Side-chain swaps in a minibinder against a Flavobacterium helix-turn-helix protein

The starting design was a helical minibinder of 73 residues, modelled with its first two helices against an HTH cro/C1-type domain-containing protein from Flavobacterium branchiophilum. All structures and outcomes here were computed, not measured, and real binding may differ.

Target: MKNLKHRLTNSTEFPANGNFVHYYLHQNKISKAEVSRKLGVTHTTVSGYMKQQSLQFGILWQLSKVLEYNFVAHLGEYLKIPYQTKVEQELRATIEQQNAHIKTLETEIQILKGLRQ

Starting binder: SVDEILEFLLKKAEEKGMINEFFNLFADYEDLADEIKEELGDDSDEPDFDLAYKKSAKARAILRLIRILILNN

Co-folded model of the target and the binder:
């Protein structure tokens, strides 16, 4: 159990929200100064957010809005609890219809191949 | 360069599922880098070079810790 302390701080039930946001900023080359301006808070406050294990939900919501990135949905994937949006449900239905149509066309192709004999 | 080393270590952290561990240390590294830049920037009338040197030593120590933590699992 040498790493138990680190495992508990990195639990998927409570991912480190500050690190999660910080990773997004790093990968997209967004400066902490830009975040500071968009939120109307100091650079020190933004640095503090990056270090918090559990950001207040309102802060995460505001970060999602000003950065136009859905941190809430992305963090939700760490819950590993299935959730489908209405759009996803509609897309799955469309895929099923398209697969059925492909199967019909494949059957028609086999029939036509038999007629050309 | 330091940026290349950090990107390599970040990629290793991603492969090992250690992104949180990387950023726990990287956040402190970035804060030190920002503080050094502010201390030595054009807006500073009387820069404290001894303080900037001490912060630089701390930043280098953090880079070593990131390397050890990520590469040793």
């Amino acid at each position: 159990m040498k790493n138990l302390k680190h495992r508990l701080t990195n639990s998927t039930e409570f991912p480190a929200n500050g690190n999660f946001v910080h990773y997004y900023l790093h990968q997209n080359k967004i400066s902490k100064a830009e975040v500071s301006r968009k939120l109307g808070v100091t650079h020190t406050t933004v640095s503090g957010y990056m270090k918090q294990q559990s950001l207040q939900f309102g802060i995460l919501w505001q970060l999602s809005k000003v950065l136009e990135y859905n941190f809430v949905a992305h963090l939700g994937e760490y819950l590993k609890i299935p959730y489908q949006t209405k759009v996803e449900q509609e897309l799955r239905a469309t895929i099923e219809q398209q697969n059925a149509h492909i199967k019909t066309l494949e059957t028609e192709i086999q029939i036509l191949k038999g007629l050309r004999q | 360069s330091v940026d290349e080393i950090l990107e390599f270590l970040l990629k290793k952290a991603e492969e090992k599922g250690m992104i949180n561990e990387f950023f726990n240390l990287f956040a402190d590294y970035e804060d030190l880098a920002d503080e050094i830049k502010e201390e030595l920037g054009d807006d500073s009338d009387e820069p404290d070079f001894d303080l900037a040197y001490k912060k630089s030593a701390k930043a280098r120590a953090i880079l070593r810790l990131i390397r050890i933590l990520i590469l040793n699992n």

At one end of the interface, binder Leu10, Glu14, Ile19 and Phe23 gathered around target Tyr23, with binder Phe26 lying against target His22 and His26. Further along helix 2, the binder's acidic Asp28, Glu30, Asp31 and Asp34 met the target's Lys32 and Lys51. Each step was made on the best design so far, the reference.

The first step was E14V+E21S+D34L. Glu14 had hydrogen-bonded to target Tyr23, Asp34 had paired with target Lys32, and Glu21 had no steady partner. Relative to the reference, the result was a far poorer predicted binder. It could not be placed reliably, perhaps because valine and leucine cannot make those polar bonds.

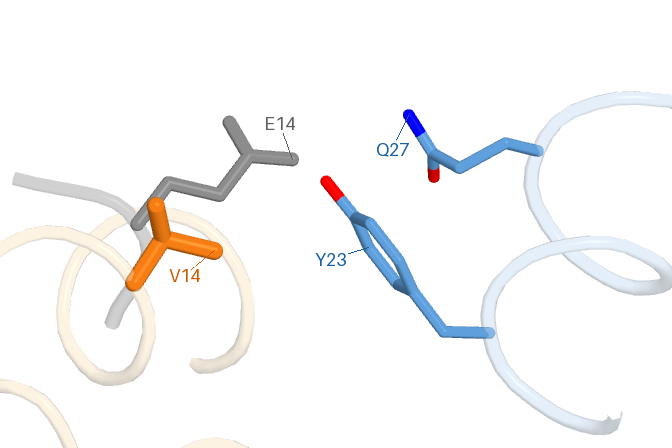
E14V beside target Tyr23 and Gln27, with the old side chain gray, the new one orange and target residues blue. Here and below, any dashes link polar atoms that lie close in one sampled model; the discussion ignores those that don't recur across predictions.

In E7L+N20E+A27G, Glu7 had hydrogen-bonded to target His26, Asn20 had grazed target Asn19, and Ala27 had rested on target Lys51. My read of the prediction was a large loss in affinity. No dependable pose emerged; a lost hydrogen bond or a helix loosened by glycine could have contributed.

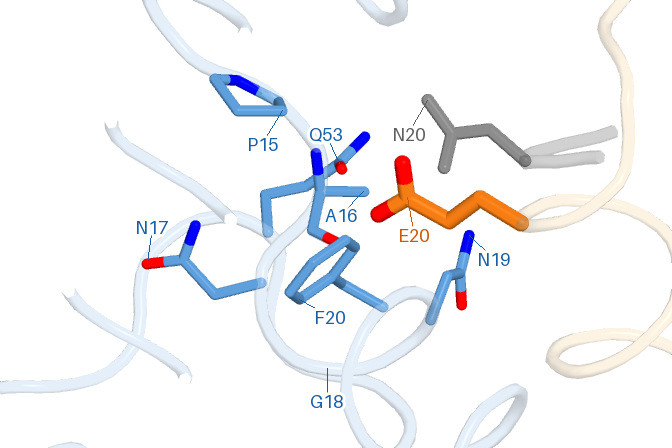
N20E, overlaid on the reference pose, near target Ala16, Asn17 and Asn19.

N24S+A27V changed Asn24, hydrogen-bonded to target Asn19, and the alanine against target Lys51. It was expected to weaken binding. Ser24 kept the bond and Val27 added contact with target His22, but binder Asp34 lost its salt bridge to target Lys32, which may have outweighed the extra packing.

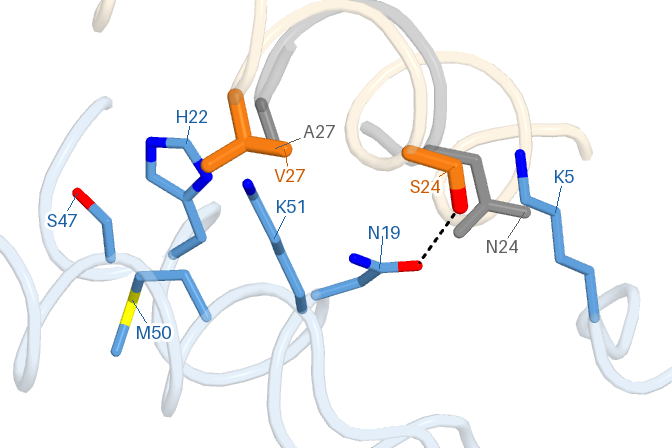
N24S+A27V with target Asn19, His22 and Lys51.

Next came I19V+F23Y. Both old residues touched target Tyr23, and Phe23 also reached target Asn19, His22 and His26. The pair made a much poorer binder in the model, with no trustworthy pose. Possibly so enclosed a ring had little room for a hydroxyl.

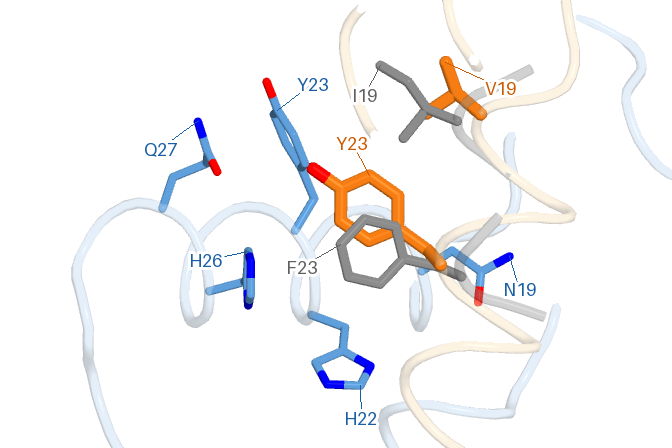
I19V+F23Y, overlaid on the reference pose, near target His22, Tyr23 and His26.

I19F+F23T altered the same two neighbors of target Tyr23. The prediction pointed to a steep drop in affinity. Placement was again uncertain; threonine probably could not cover the surface that the ring had.

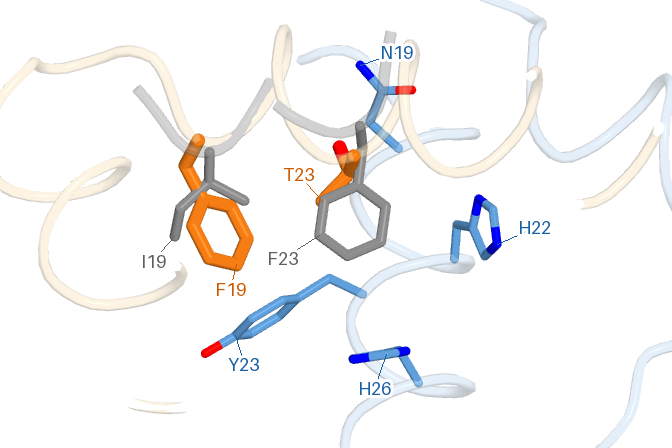
I19F+F23T, superimposed on the reference pose, with target Asn19, His22, Tyr23 and His26.

In D3S+A27T+E38A, only Ala27 had a steady partner, target Lys51. Binding was expected to weaken. Yet Thr27 kept that contact and hydrogen-bonded to target His22, while binder Asn20 gained a bond to target Asn19. The contacts did not explain the result.

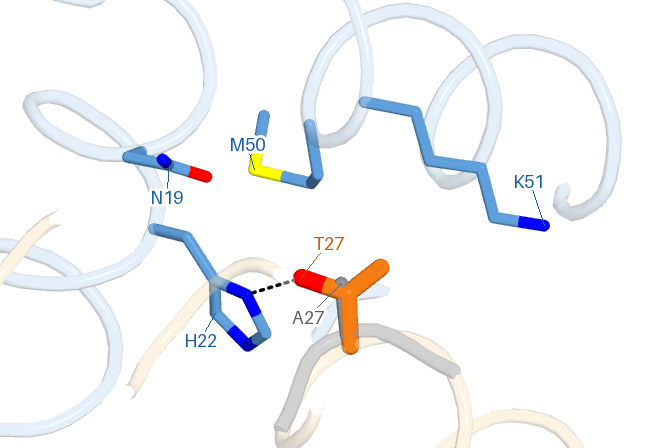
A27T beside target His22 and Lys51.

N20D+D28F replaced the asparagine that brushed target Asn10, Ala16 and Asn19, and the aspartate paired with target Lys51. It gave a better predicted binder and became the reference. Asp20 hydrogen-bonded to target Asn19, including through backbone, and Phe28 lay against target Lys51, plausibly using the lysine's hydrocarbon stem. Binder Phe26 left target His26, but the binder's loop residue Asp45 gained contact with target Ala33 and a salt bridge to target Arg37. The wider footprint may have helped, though neither swap was tested alone.

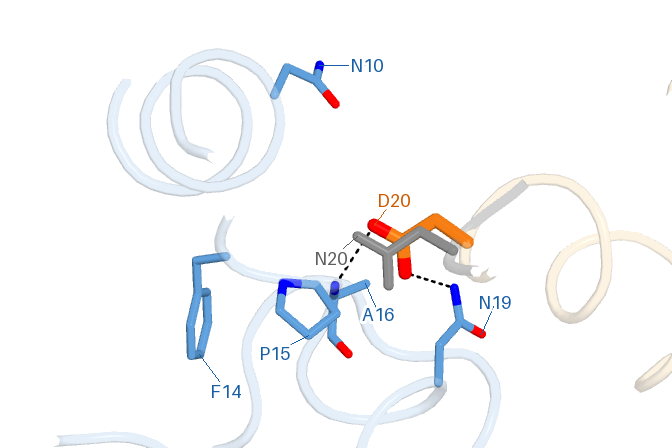
N20D among target Asn10, Ala16 and Asn19.

F23Y+D31Q+D45F changed the central ring, the loop's link to target Arg37, and Asp31, which had bonded to target Lys32, Ser47 and Lys51. I read the prediction as a large loss in affinity. No pose was convincing, and removing two acids facing basic residues was a plausible cause, alongside the tyrosine.

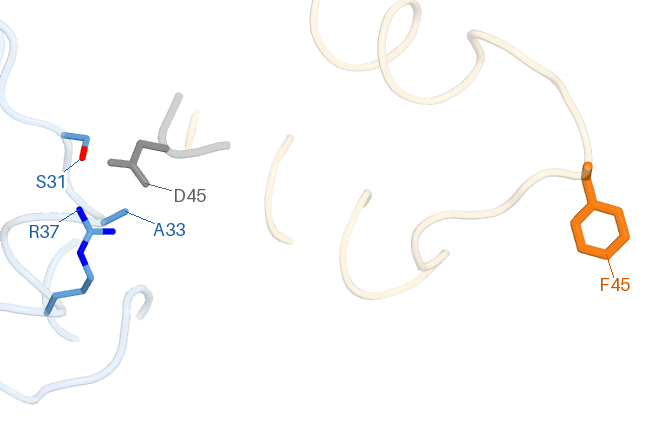
D45F, overlaid on the reference pose, near target Ser31, Ala33 and Arg37.

D20E+D45A swapped the aspartates holding target Asn19 and Arg37. It was expected to weaken binding sharply. Glu20 retained only the backbone hydrogen bond, and Ala45 merely skimmed target Ser31 and Ala33. Glutamate was perhaps too long, and alanine had no charge to offer the arginine.

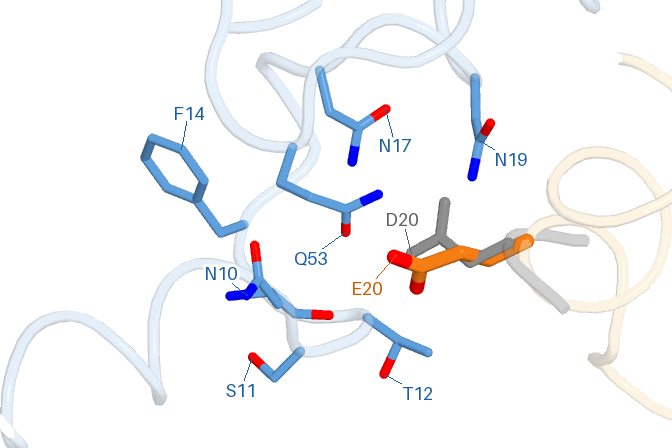
D20E near target Asn10, Asn17 and Asn19.

In E14Q+E30Q, Glu14 had bonded to target Tyr23, and Glu30 to target His22 and Lys32. The modelled binder was far poorer than the reference and had no reliable placement. Since glutamine nearly matches glutamate in size, charge probably mattered at one or both sites.

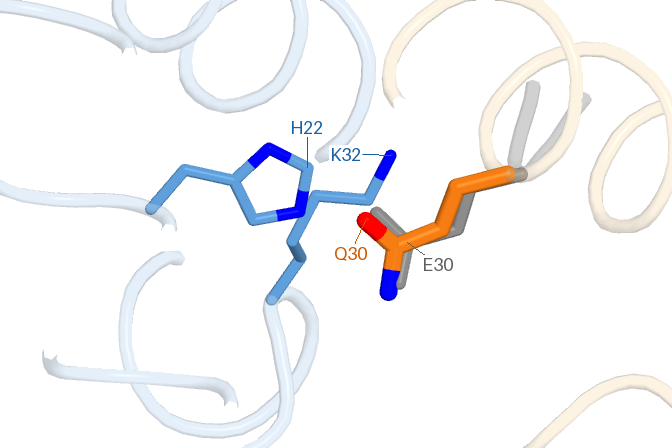
E30Q, superimposed on the reference pose, with target His22 and Lys32.

F28V+D34I+D45N replaced the ring on target Lys51, the aspartate now engaging target Lys32 and His43, and the partner of target Arg37. Predicted affinity fell a long way. The binder shifted, Val28 hardly reached its lysine, and Ile34 and Asn45 held nothing steadily. The missing salt bridges likely contributed.

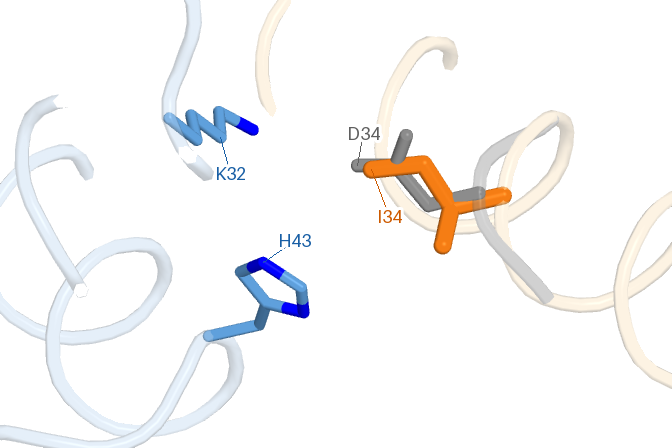
D34I with target Lys32 and His43.

F23Y+A27P changed the ring amid target Asn19, His22, Tyr23 and His26, and the alanine on target Lys51. Much weaker binding was expected. The new tyrosine hydrogen-bonded to target His26 and Pro27 added contact with target His22, but the pose moved and binder Asp34 lost its bond to target His43. Proline may have strained helix 2, although every variant carrying F23Y fared badly.

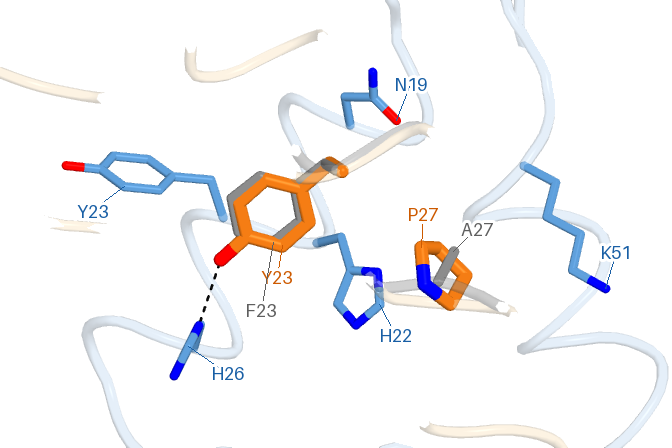
F23Y+A27P against target His22, Tyr23, His26 and Lys51.

In F26Y+D45H, Phe26 had leaned on target His22, and Asp45 on target Ala33 and Arg37. The swaps made a far poorer predicted binder. Without a credible pose, I could only suspect the loss of the loop's negative charge or the added hydroxyl.

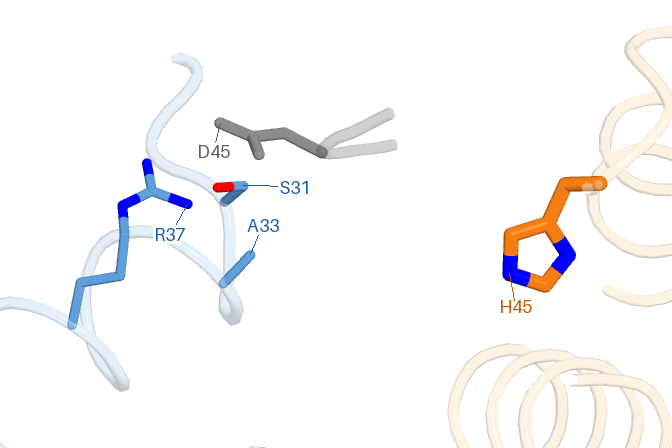
D45H, overlaid on the reference pose, near target Ser31, Ala33 and Arg37.

F26E+D45E revisited those partners of target His22 and Arg37. My read was another large loss in computed affinity. Glu45 kept the salt bridge and hydrogen-bonded to target Ser31, whereas Glu26 scarcely met target His22. Binder Phe28 also left target Lys51, and binder Asp34 lost its bond to target His43. Removing the ring seemed the likelier cause.

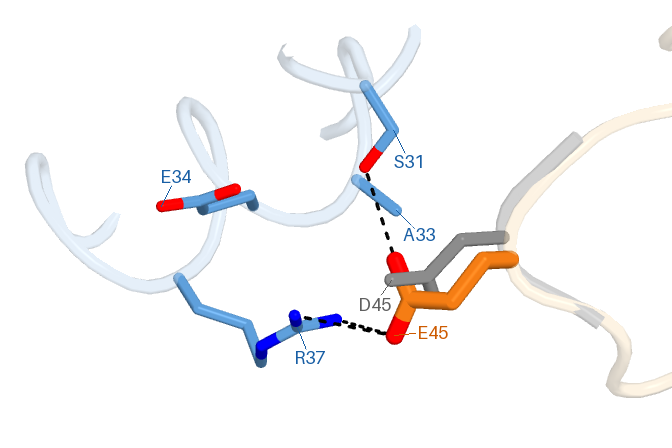
D45E beside target Ser31 and Arg37.

I19Y+E30M replaced the isoleucine on target Tyr23 and the glutamate linking target His22 and Lys32. It was expected to weaken binding greatly. The pose was unresolved; methionine could not replace the salt bridge, and tyrosine may have been too bulky.

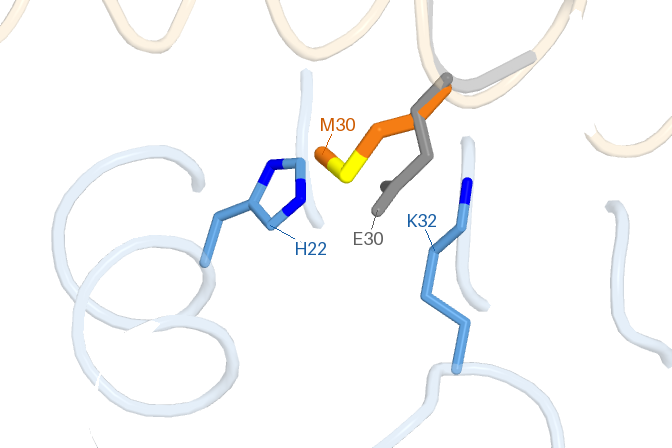
E30M, superimposed on the reference pose, with target His22 and Lys32.

In A27V+E46M+A57P, Ala27 had touched target Lys51, Glu46 had grazed target Ser31, and Ala57 in helix 4 had no steady contact. This made a better predicted binder, which became the reference. Val27 fitted against target His22 and Lys51, Met46 settled on target Ser31, and Pro57 stayed clear. Added packing was a reasonable explanation, but A27V had also appeared in a losing step, so no single swap earned the credit.

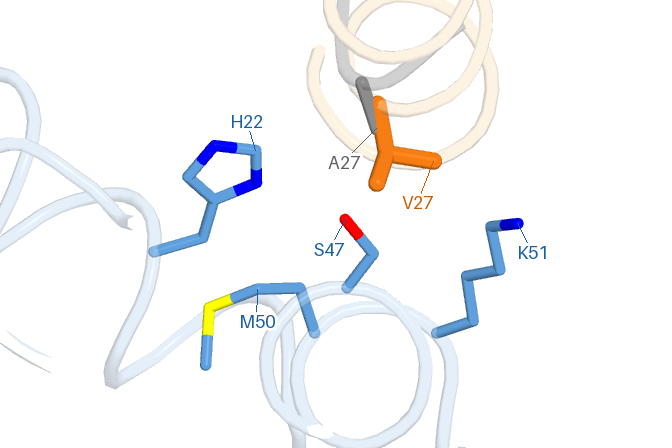
A27V among target His22, Ser47, Met50 and Lys51.

I5E+N72L changed two residues without steady target contacts. The prediction suggested no real difference in affinity, and the reference stayed. Neither new side chain engaged the target, which probably explained the result.

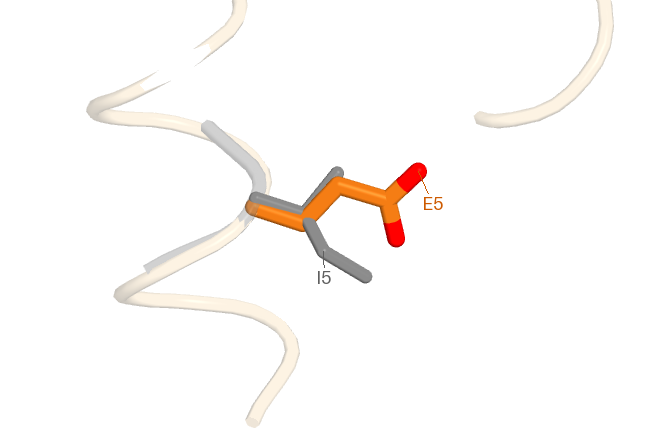
I5E, with no target residue close enough to draw.

The best design carried N20D+A27V+D28F+E46M+A57P. Its interface was modelled confidently, and it was predicted to bind far better than the start.

Final binder: SVDEILEFLLKKAEEKGMIDEFFNLFVFYEDLADEIKEELGDDSDMPDFDLAYKKSPKARAILRLIRILILNN

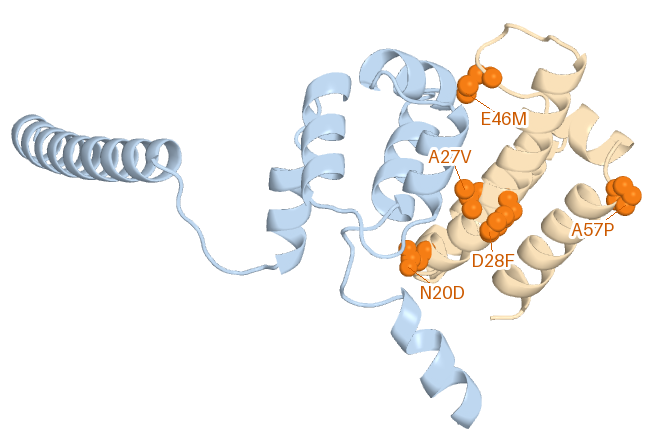
The final complex, target pale blue and binder pale orange, with side chains changed from the start as orange spheres.

The predictions favored a hydrophobic center bordered by polar, mostly acidic, side chains. Binder Leu10, Ile19, Phe23 and Phe26 covered the target's His22, Tyr23 and His26, with binder Glu7 and Glu14 supplying hydrogen bonds at the edge. Short polar residues, binder Asp20 and Asn24, suited target Asn19. Binder Glu30, Asp31 and Asp34 surrounded target Lys32, and binder Asp45 paired with target Arg37. Target Lys51 accepted nonpolar packing from binder Val27 and Phe28 while keeping binder Asp31 as its charged partner, and binder Met46 extended the loop's contact with target Ser31.

Because the swaps came in groups, the cautions were inferences. The predictions disfavored neutralizing the acids at binder positions 14, 30, 31, 34 and 45, replacing Ile19, Phe23 or Phe26, lengthening Asp20 to glutamate, and putting glycine or proline in the middle of helix 2.